# Designing a minibinder for an HPt domain-containing protein

The target is an HPt domain-containing protein.

Target sequence: MFSSGSSEVNEDSDPSHPGSVDDSTGLPVVPLAEHPILDLAEFQLLEDQVDNPLIARTFAGDFAKLWVKRYEILATAVERGDVAAALNAVLSLRTSSIMVGGVRLAVLAAQLEERIRKSELREARPLLKEVAECGHLTVQELKDSYVLRND

Starting minibinder: MSLLKILLSFRKGRLPAHKILELKKQKKIDKESFENLKVLAKDLFGSNSVKIKSKDGGKVTIEIDEENKTVKVKVEDGNYSESFELKLSKQ

Modelled complex:
């Protein structure tokens, strides 16, 4: 179990340690409400990691534009008990949320992913509501920030 | 540890060379990582390739071959350089 940036809750890995990092998200292990809705430093990291910052901003724009449709695909898969489809959709959500800087949404997606992997779809339903609410807020903050603001 | 998790960790700092060598020795990639990397490449880069620089100047290039079910990985970090291929496994 490491106290450094190399972390895992199962393999490499303690929420009692300062600086513990969740393997699923690469984010600090802290209470959900301590994660901001949008972390602009995380998005700025993406801008610096790709050859052209426009690539990152196009990705964020698509994230916001397609959010409702992508949520509906995930929710429908969970509601009909399609574990494979639900897993595919939630993994995509977790990854894209991390990249765009939607860090609270990324943590929620990781929690939902765990339930889906265990086929605990009854416990997944309340998390779907939190994902929907957090996703809406994430899209709104992207639109209100320099990332997507019309100015 | 999967390639996807290594990539997400790499963004934030130095590449863990020992974990890259472990992955190279395994020669396999799990289905979850393969599918997620395909989605990431499509959504972020509009292609079958992921190209990410770390904040410390390292680079990872991941090229996905869906037809052959393989992933080519190239890692550069200072004088460190590795290039290898992983094949999709069911486990």
């Amino acid at each position: 179990m490491f106290s450094s940036g190399s972390s895992e809750v199962n393999e490499d890995s303690d929420p009692s340690h300062p600086g513990s990092v969740d393997d699923s998200t690469g984010l600090p292990v802290v209470p959900l409400a301590e994660h901001p809705i949008l972390d602009l430093a995380e998005f700025q990291l993406l801008e610096d990691q790709v050859d052209n910052p426009l690539i990152a901003r196009t990705f964020a724009g698509d994230f916001a534009k397609l959010w409702v449709k992508r949520y509906e695909i995930l929710a429908t898969a969970v509601e009909r008990g399609d574990v494979a489809a639900a897993l595919n959709a939630v993994l995509s959500l977790r990854t894209s949320s991390i990249m765009v800087g939607g860090v609270r949404l990324a943590v929620l997606a990781a929690q939902l992913e765990e339930r889906i992997r265990k086929s605990e779809l009854r416990e997944a339903r309340p998390l779907l509501k939190e994902v929907a609410e957090c996703g809406h807020l994430t899209v709104q903050e992207l639109k209100d920030s320099y990332v997507l603001r019309n100015d | 540890m999967s390639l996807l998790k290594i990539l997400l960790s790499f963004r934030k700092g130095r590449l863990p060379a020992h974990k890259i060598l472990e992955l190279k020795k395994q020669k396999k990639i799990d289905k979850e990582s393969f599918e997620n990397l395909k989605v990431l490449a499509k959504d972020l880069f509009g292609s079958n390739s992921v190209k990410i620089k770390s904040k410390d100047g390292g680079k990872v290039t991941i090229e996905i071959d869906e037809e052959n079910k393989t992933v080519k990985v190239k890692v550069e970090d200072g004088n460190y350089s590795e290039s290898f291929e992983l094949k999709l496994s069911k486990q």

Every structure and effect described here is a computational prediction of the interface, not a measurement.

## 1. What does K51E do?

K51, on the binder's first strand, only grazes target Q49. With the replacement, predicted affinity is much lower. E51 finds no lasting partner, so contacts explain little, though a negative charge may sit poorly near this acidic stretch of the target.

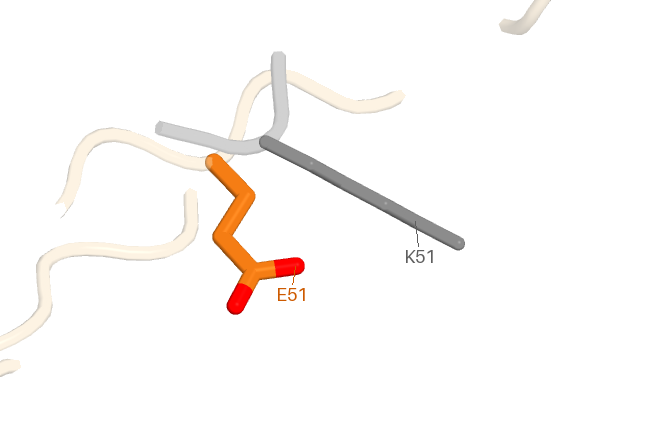
K51E, with the old side chain gray and the new one orange; target residues, blue in these close-ups, are too distant to appear. Here and below, any dashes link polar atoms that lie close in one sampled model; some don't hold up in repeat predictions, and the text doesn't count them.

## 2. How do E32G, V39L and D43L fare?

In binder helix 3, E32 pairs with target R117, V39 brushes S92, and D43 touches F59 while pairing with R70. The variant is expected to be a far weaker binder. Both salt bridges vanish, as does binder K53's backbone-to-backbone hydrogen bond with target Q49. Any of these losses could contribute.

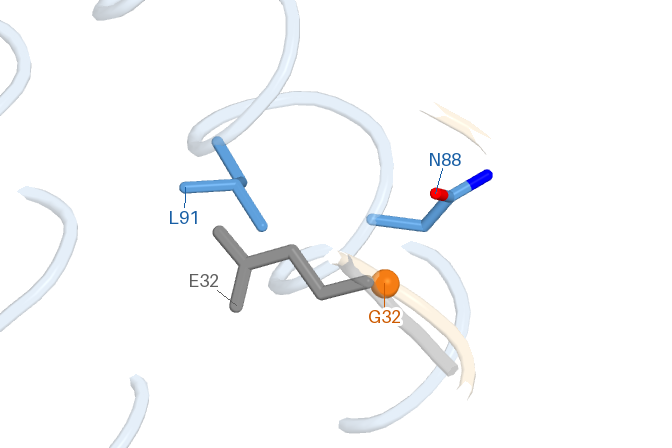
E32G near target N88 and L91, with the old binder overlaid on the new pose.

## 3. What about L8Q with N36Y?

L8, in binder helix 1, rests against target I98. N36, in helix 3, touches target L91 and hydrogen-bonds to T95. The calculation strongly disfavors the pair. The binder repositions, Q8 leaves I98, and Y36 touches T95 without the hydrogen bond. Lost hydrophobic contact and added bulk are both plausible causes.

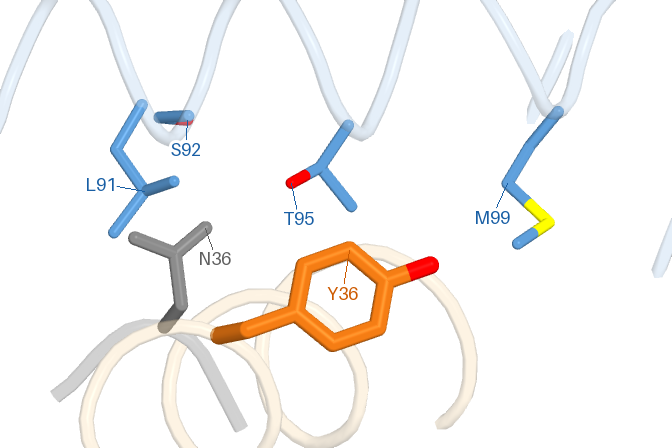
N36Y among target L91, S92, T95 and M99.

## 4. What happens with K19N?

K19, in binder helix 2, forms a salt bridge with target D12. The replacement is predicted to strengthen binding, and this design becomes the current lead. N19 has no persistent partner, but binder N36 gains a hydrogen bond to target L91's backbone. Perhaps releasing D12 lets the main interface settle better.

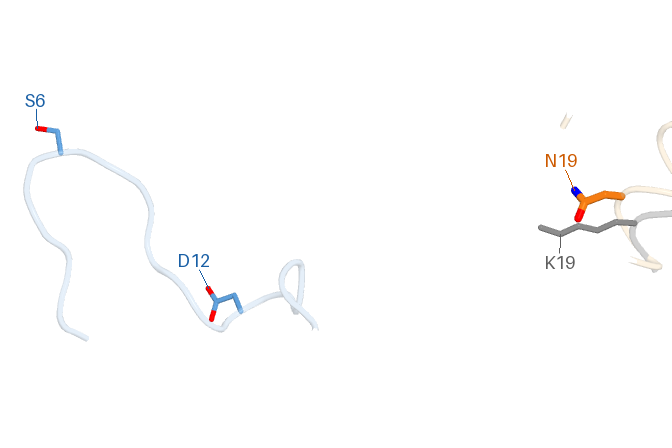
K19N with target S6 and D12.

## 5. How does N36R compare?

Binder N36 now hydrogen-bonds to both target T95 and the backbone of L91. With arginine here, predicted affinity is far lower. R36 trades those bonds for one to target N88, and binder L40 loses touch with target T95. The long side chain probably fits this close approach poorly.

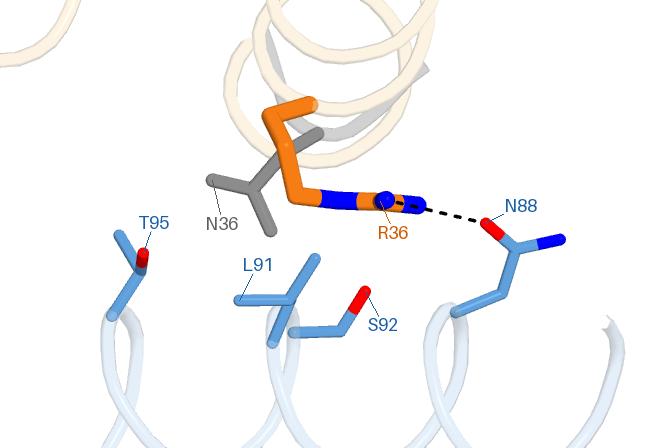
N36R beside target N88, L91, S92 and T95.

## 6. What follows from R11N and L44V?

R11, in binder helix 1, forms a salt bridge with target E42, hydrogen-bonds to Q49 and lies against L45 and M99. L44, in helix 3, nestles among target L46, I55 and F59. Together, the replacements are predicted to weaken binding greatly. No reliable bound arrangement emerges, possibly because the shorter side chains cannot reach their partners.

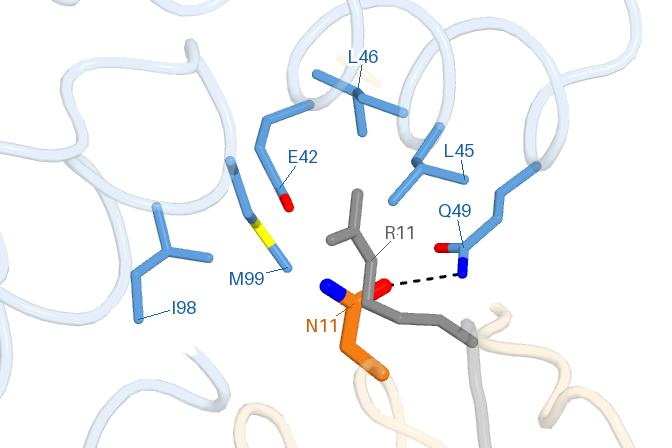
R11N with target E42, L45, L46, Q49, I98 and M99.

## 7. What does L44I do alone?

This step exchanges the binder leucine touching target L46, I55 and F59 for its isomer. The result is expected to be a much weaker binder. I44 keeps L46 and F59 but swaps I55 for M99, and binder N36 loses its bond to target L91's backbone. Isoleucine branches nearer the backbone, which suggests that shape matters here as well as hydrophobicity.

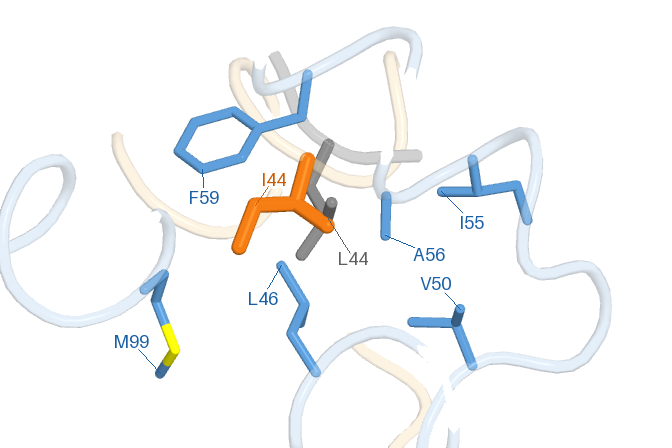
L44I among target L46, V50, I55, A56, F59 and M99.

## 8. How do R11Q, K12Y and R14M fare?

Binder R11 and K12 both pair with target E42 and touch L45, while loop residue R14 skims target V21. The trio is heavily disfavored by the calculation, which cannot place the binder with any certainty. Removing the positive charges around E42 is a likely cause, though no replacement is tested alone.

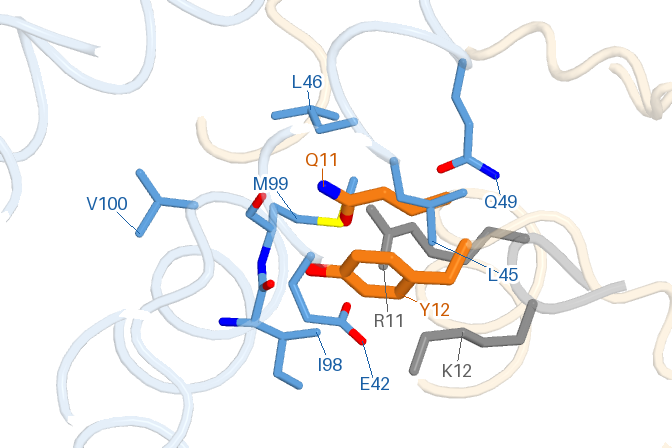
K12Y and R11Q, overlaid on the earlier design's pose, near target E42, L45, Q49 and M99.

## 9. What about R11Y with L44F?

Aromatic rings replace binder R11, the partner of target E42 and Q49, and L44, which meets target L46, I55 and F59. Predicted affinity is much lower, and the binder's placement becomes uncertain. Tyrosine cannot form the salt bridge, and phenylalanine may be the wrong shape for leucine's site.

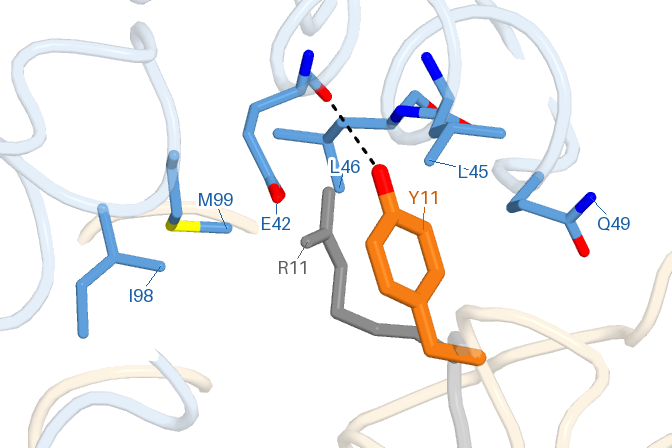
R11Y near target E42, L45, Q49 and M99.

## 10. What comes of N36F, L44F and K53T?

Binder N36 bonds to target L91 and T95, L44 fills the patch around target F59, and strand residue K53 holds target Q49 through backbone hydrogen bonds. The combination is predicted to weaken binding sharply. With no dependable complex to inspect, crowding by the rings is only a guess.

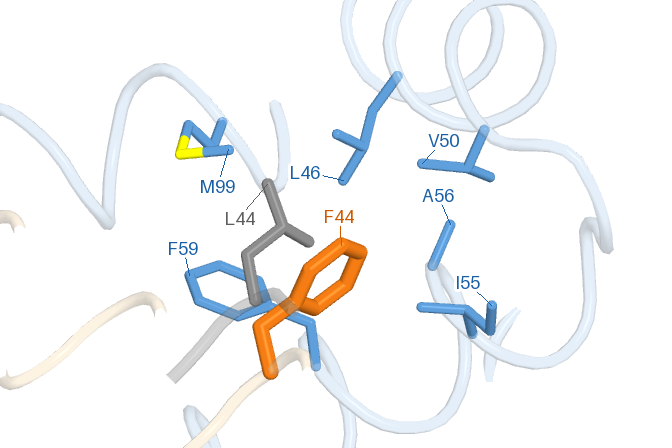
L44F amid target L46, V50, I55, A56, F59 and M99.

## 11. What do L4F, E32D and N36S do?

L4, in binder helix 1, lightly touches target L91 and T95. Binder E32 contacts target L87 and R117, and N36 bonds to L91 and T95. Predicted affinity is higher, so all three replacements enter the current lead.

The binder resettles, with F4 against target T95 and S36 hydrogen-bonded to it. D32 keeps the R117 salt bridge, despite nearing the target's negative E113. Binder E35 now meets target L91, and V39 meets S92 and T95. Shorter side chains may let helix 3 sit closer, but the credit cannot be divided.

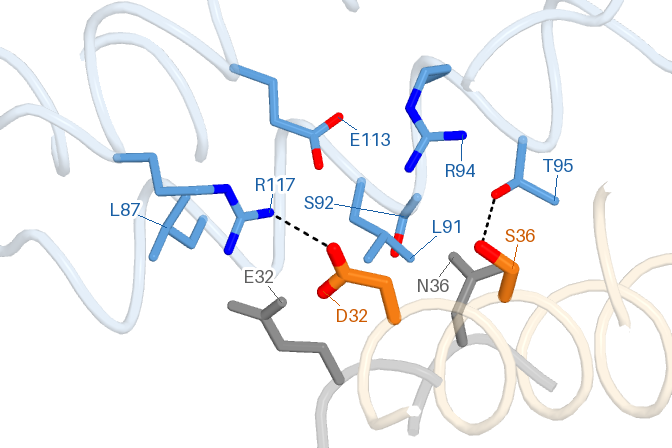
N36S and E32D near target L91, T95, E113 and R117.

## 12. How do K5S and F34L compare?

K5, in binder helix 1, forms a salt bridge with target D23, while F34, in helix 3, makes no consistent contact. The variant is expected to be a stronger binder and takes over as the current lead. S5 hydrogen-bonds to D23's backbone, and binder K55 comes against target L45. Serine may suit the D23 loop, or L34, still away from the target, may act indirectly.

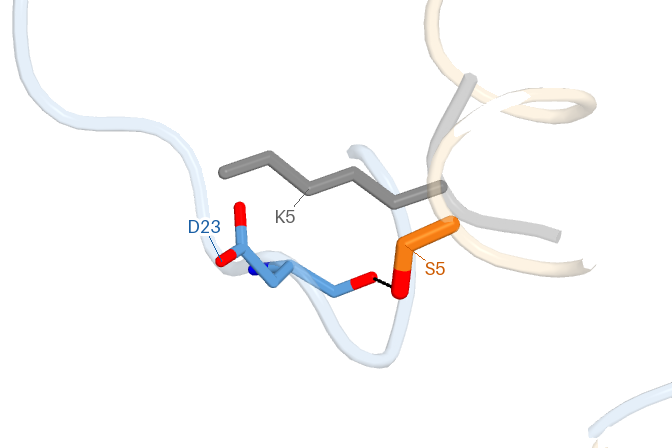
K5S beside target D23.

## 13. What happens with R11W, L40I and K53V?

Binder R11 links target E42 and Q49, L40 leans on target T95 in helix 3, and K53 bonds to Q49. The calculation strongly disfavors this set. W11 still hydrogen-bonds to Q49 and I40 adds target M99, but position 11's salt bridge and position 53's backbone bonds disappear. Hydrophobic contact apparently fails to compensate.

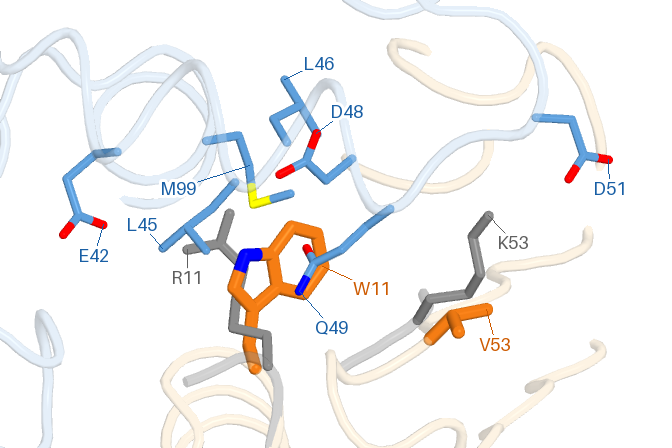
R11W and K53V around target E42, L46, Q49 and M99.

## 14. What about F4Q with K55F?

Binder F4 covers target T95, and loop residue K55 lies against target L45. With both replaced, predicted affinity is far lower. Q4 only brushes T95, F55 leaves L45, and binder S36 fits less closely against T95. Poorer coverage of that threonine may be responsible.

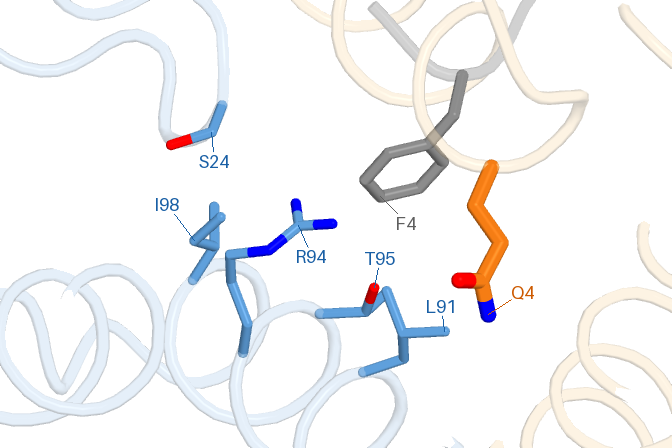
F4Q near target S24, L91, R94, T95 and I98.

## 15. How do K51Q and K55H fare?

Binder K51 grazes target Q49, and K55 touches target L45. Predicted affinity is essentially unchanged, and the current lead stays. Q51 skims target Q49 and D51, while H55 loses L45. Neither lysine seems essential, which hints that step 1 suffered from the added negative charge and step 14 mainly from F4Q.

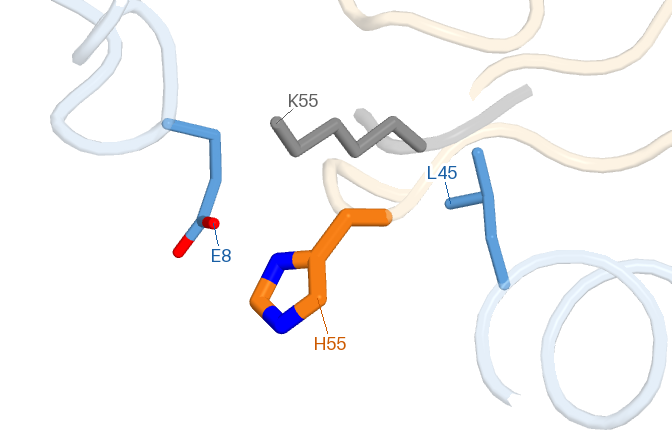
K55H with target E8 and L45.

## 16. What does L40F do?

Binder L40 rests on target T95, about a helical turn from S36. The replacement is predicted to weaken binding markedly. F40 contacts target M99 instead, binder S36 loses its hydrogen bond to T95, and binder E35 parts from target L91. The larger ring probably pushes helix 3 out of place.

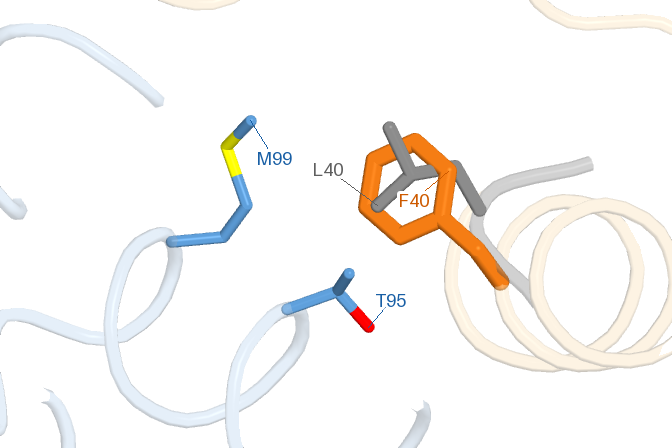
L40F with target T95 and M99.

## 17. What follows from R14Y and F45K?

Binder R14 now has no regular partner, while F45, in helix 3, touches target V50. This design is expected to be a much weaker binder. Y14 stays unengaged, and K45 leaves V50 for a salt bridge with target D62. Binder D43 loses target R70 and L40 loses T95, so the new bridge may come at the expense of the helix's fit.

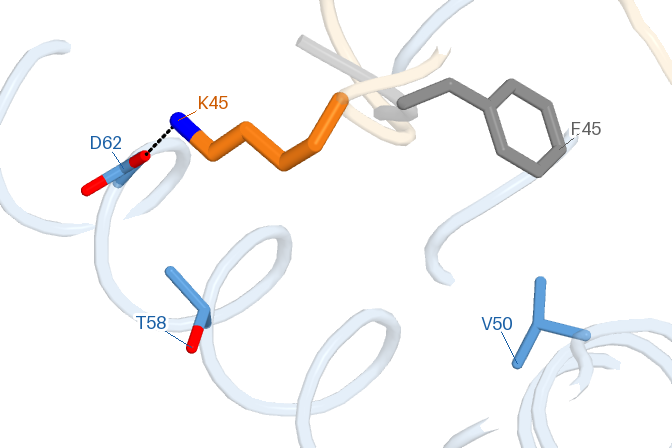
F45K near target V50, T58 and D62.

## What does this target want from a binder?

The best design comes from step 12 and carries L4F, K5S, K19N, E32D, F34L and N36S. Its predicted affinity is much higher than that of the start.

Final sequence: MSLFSILLSFRKGRLPAHNILELKKQKKIDKDSLESLKVLAKDLFGSNSVKIKSKDGGKVTIEIDEENKTVKVKVEDGNYSESFELKLSKQ

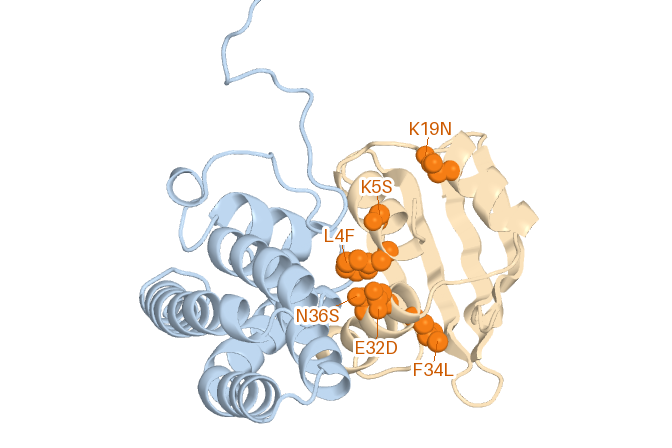
The final complex, with the target pale blue, the binder pale orange and the changed side chains as orange spheres.

In binder helix 1, the predictions favor hydrophobic F4 and L8 over target T95 and I98, and positive R11 and K12 beside target E42. R11 also holds target Q49, as does the backbone of binder K53. Binder S5 supplies a hydrogen bond to the target's D23 loop.

In helix 3, they favor acids at 32 and 43 for target R117 and R70, and a small hydrogen-bonding residue at 36 for T95. Leucines suit position 40, against target T95, and position 44, against L46, I55 and F59, with F45 covering target V50. Several of these preferences rest on combined replacements.

The clearest things to avoid, according to the calculation, are glutamate at binder position 51, arginine at 36, phenylalanine at 40 and isoleucine at 44. Every variant lacking R11 is also disfavored. A salt bridge is no guarantee of better predicted binding: the designs that give up those at 19 and 5 are favored, while the one that adds a bridge at 45 is not.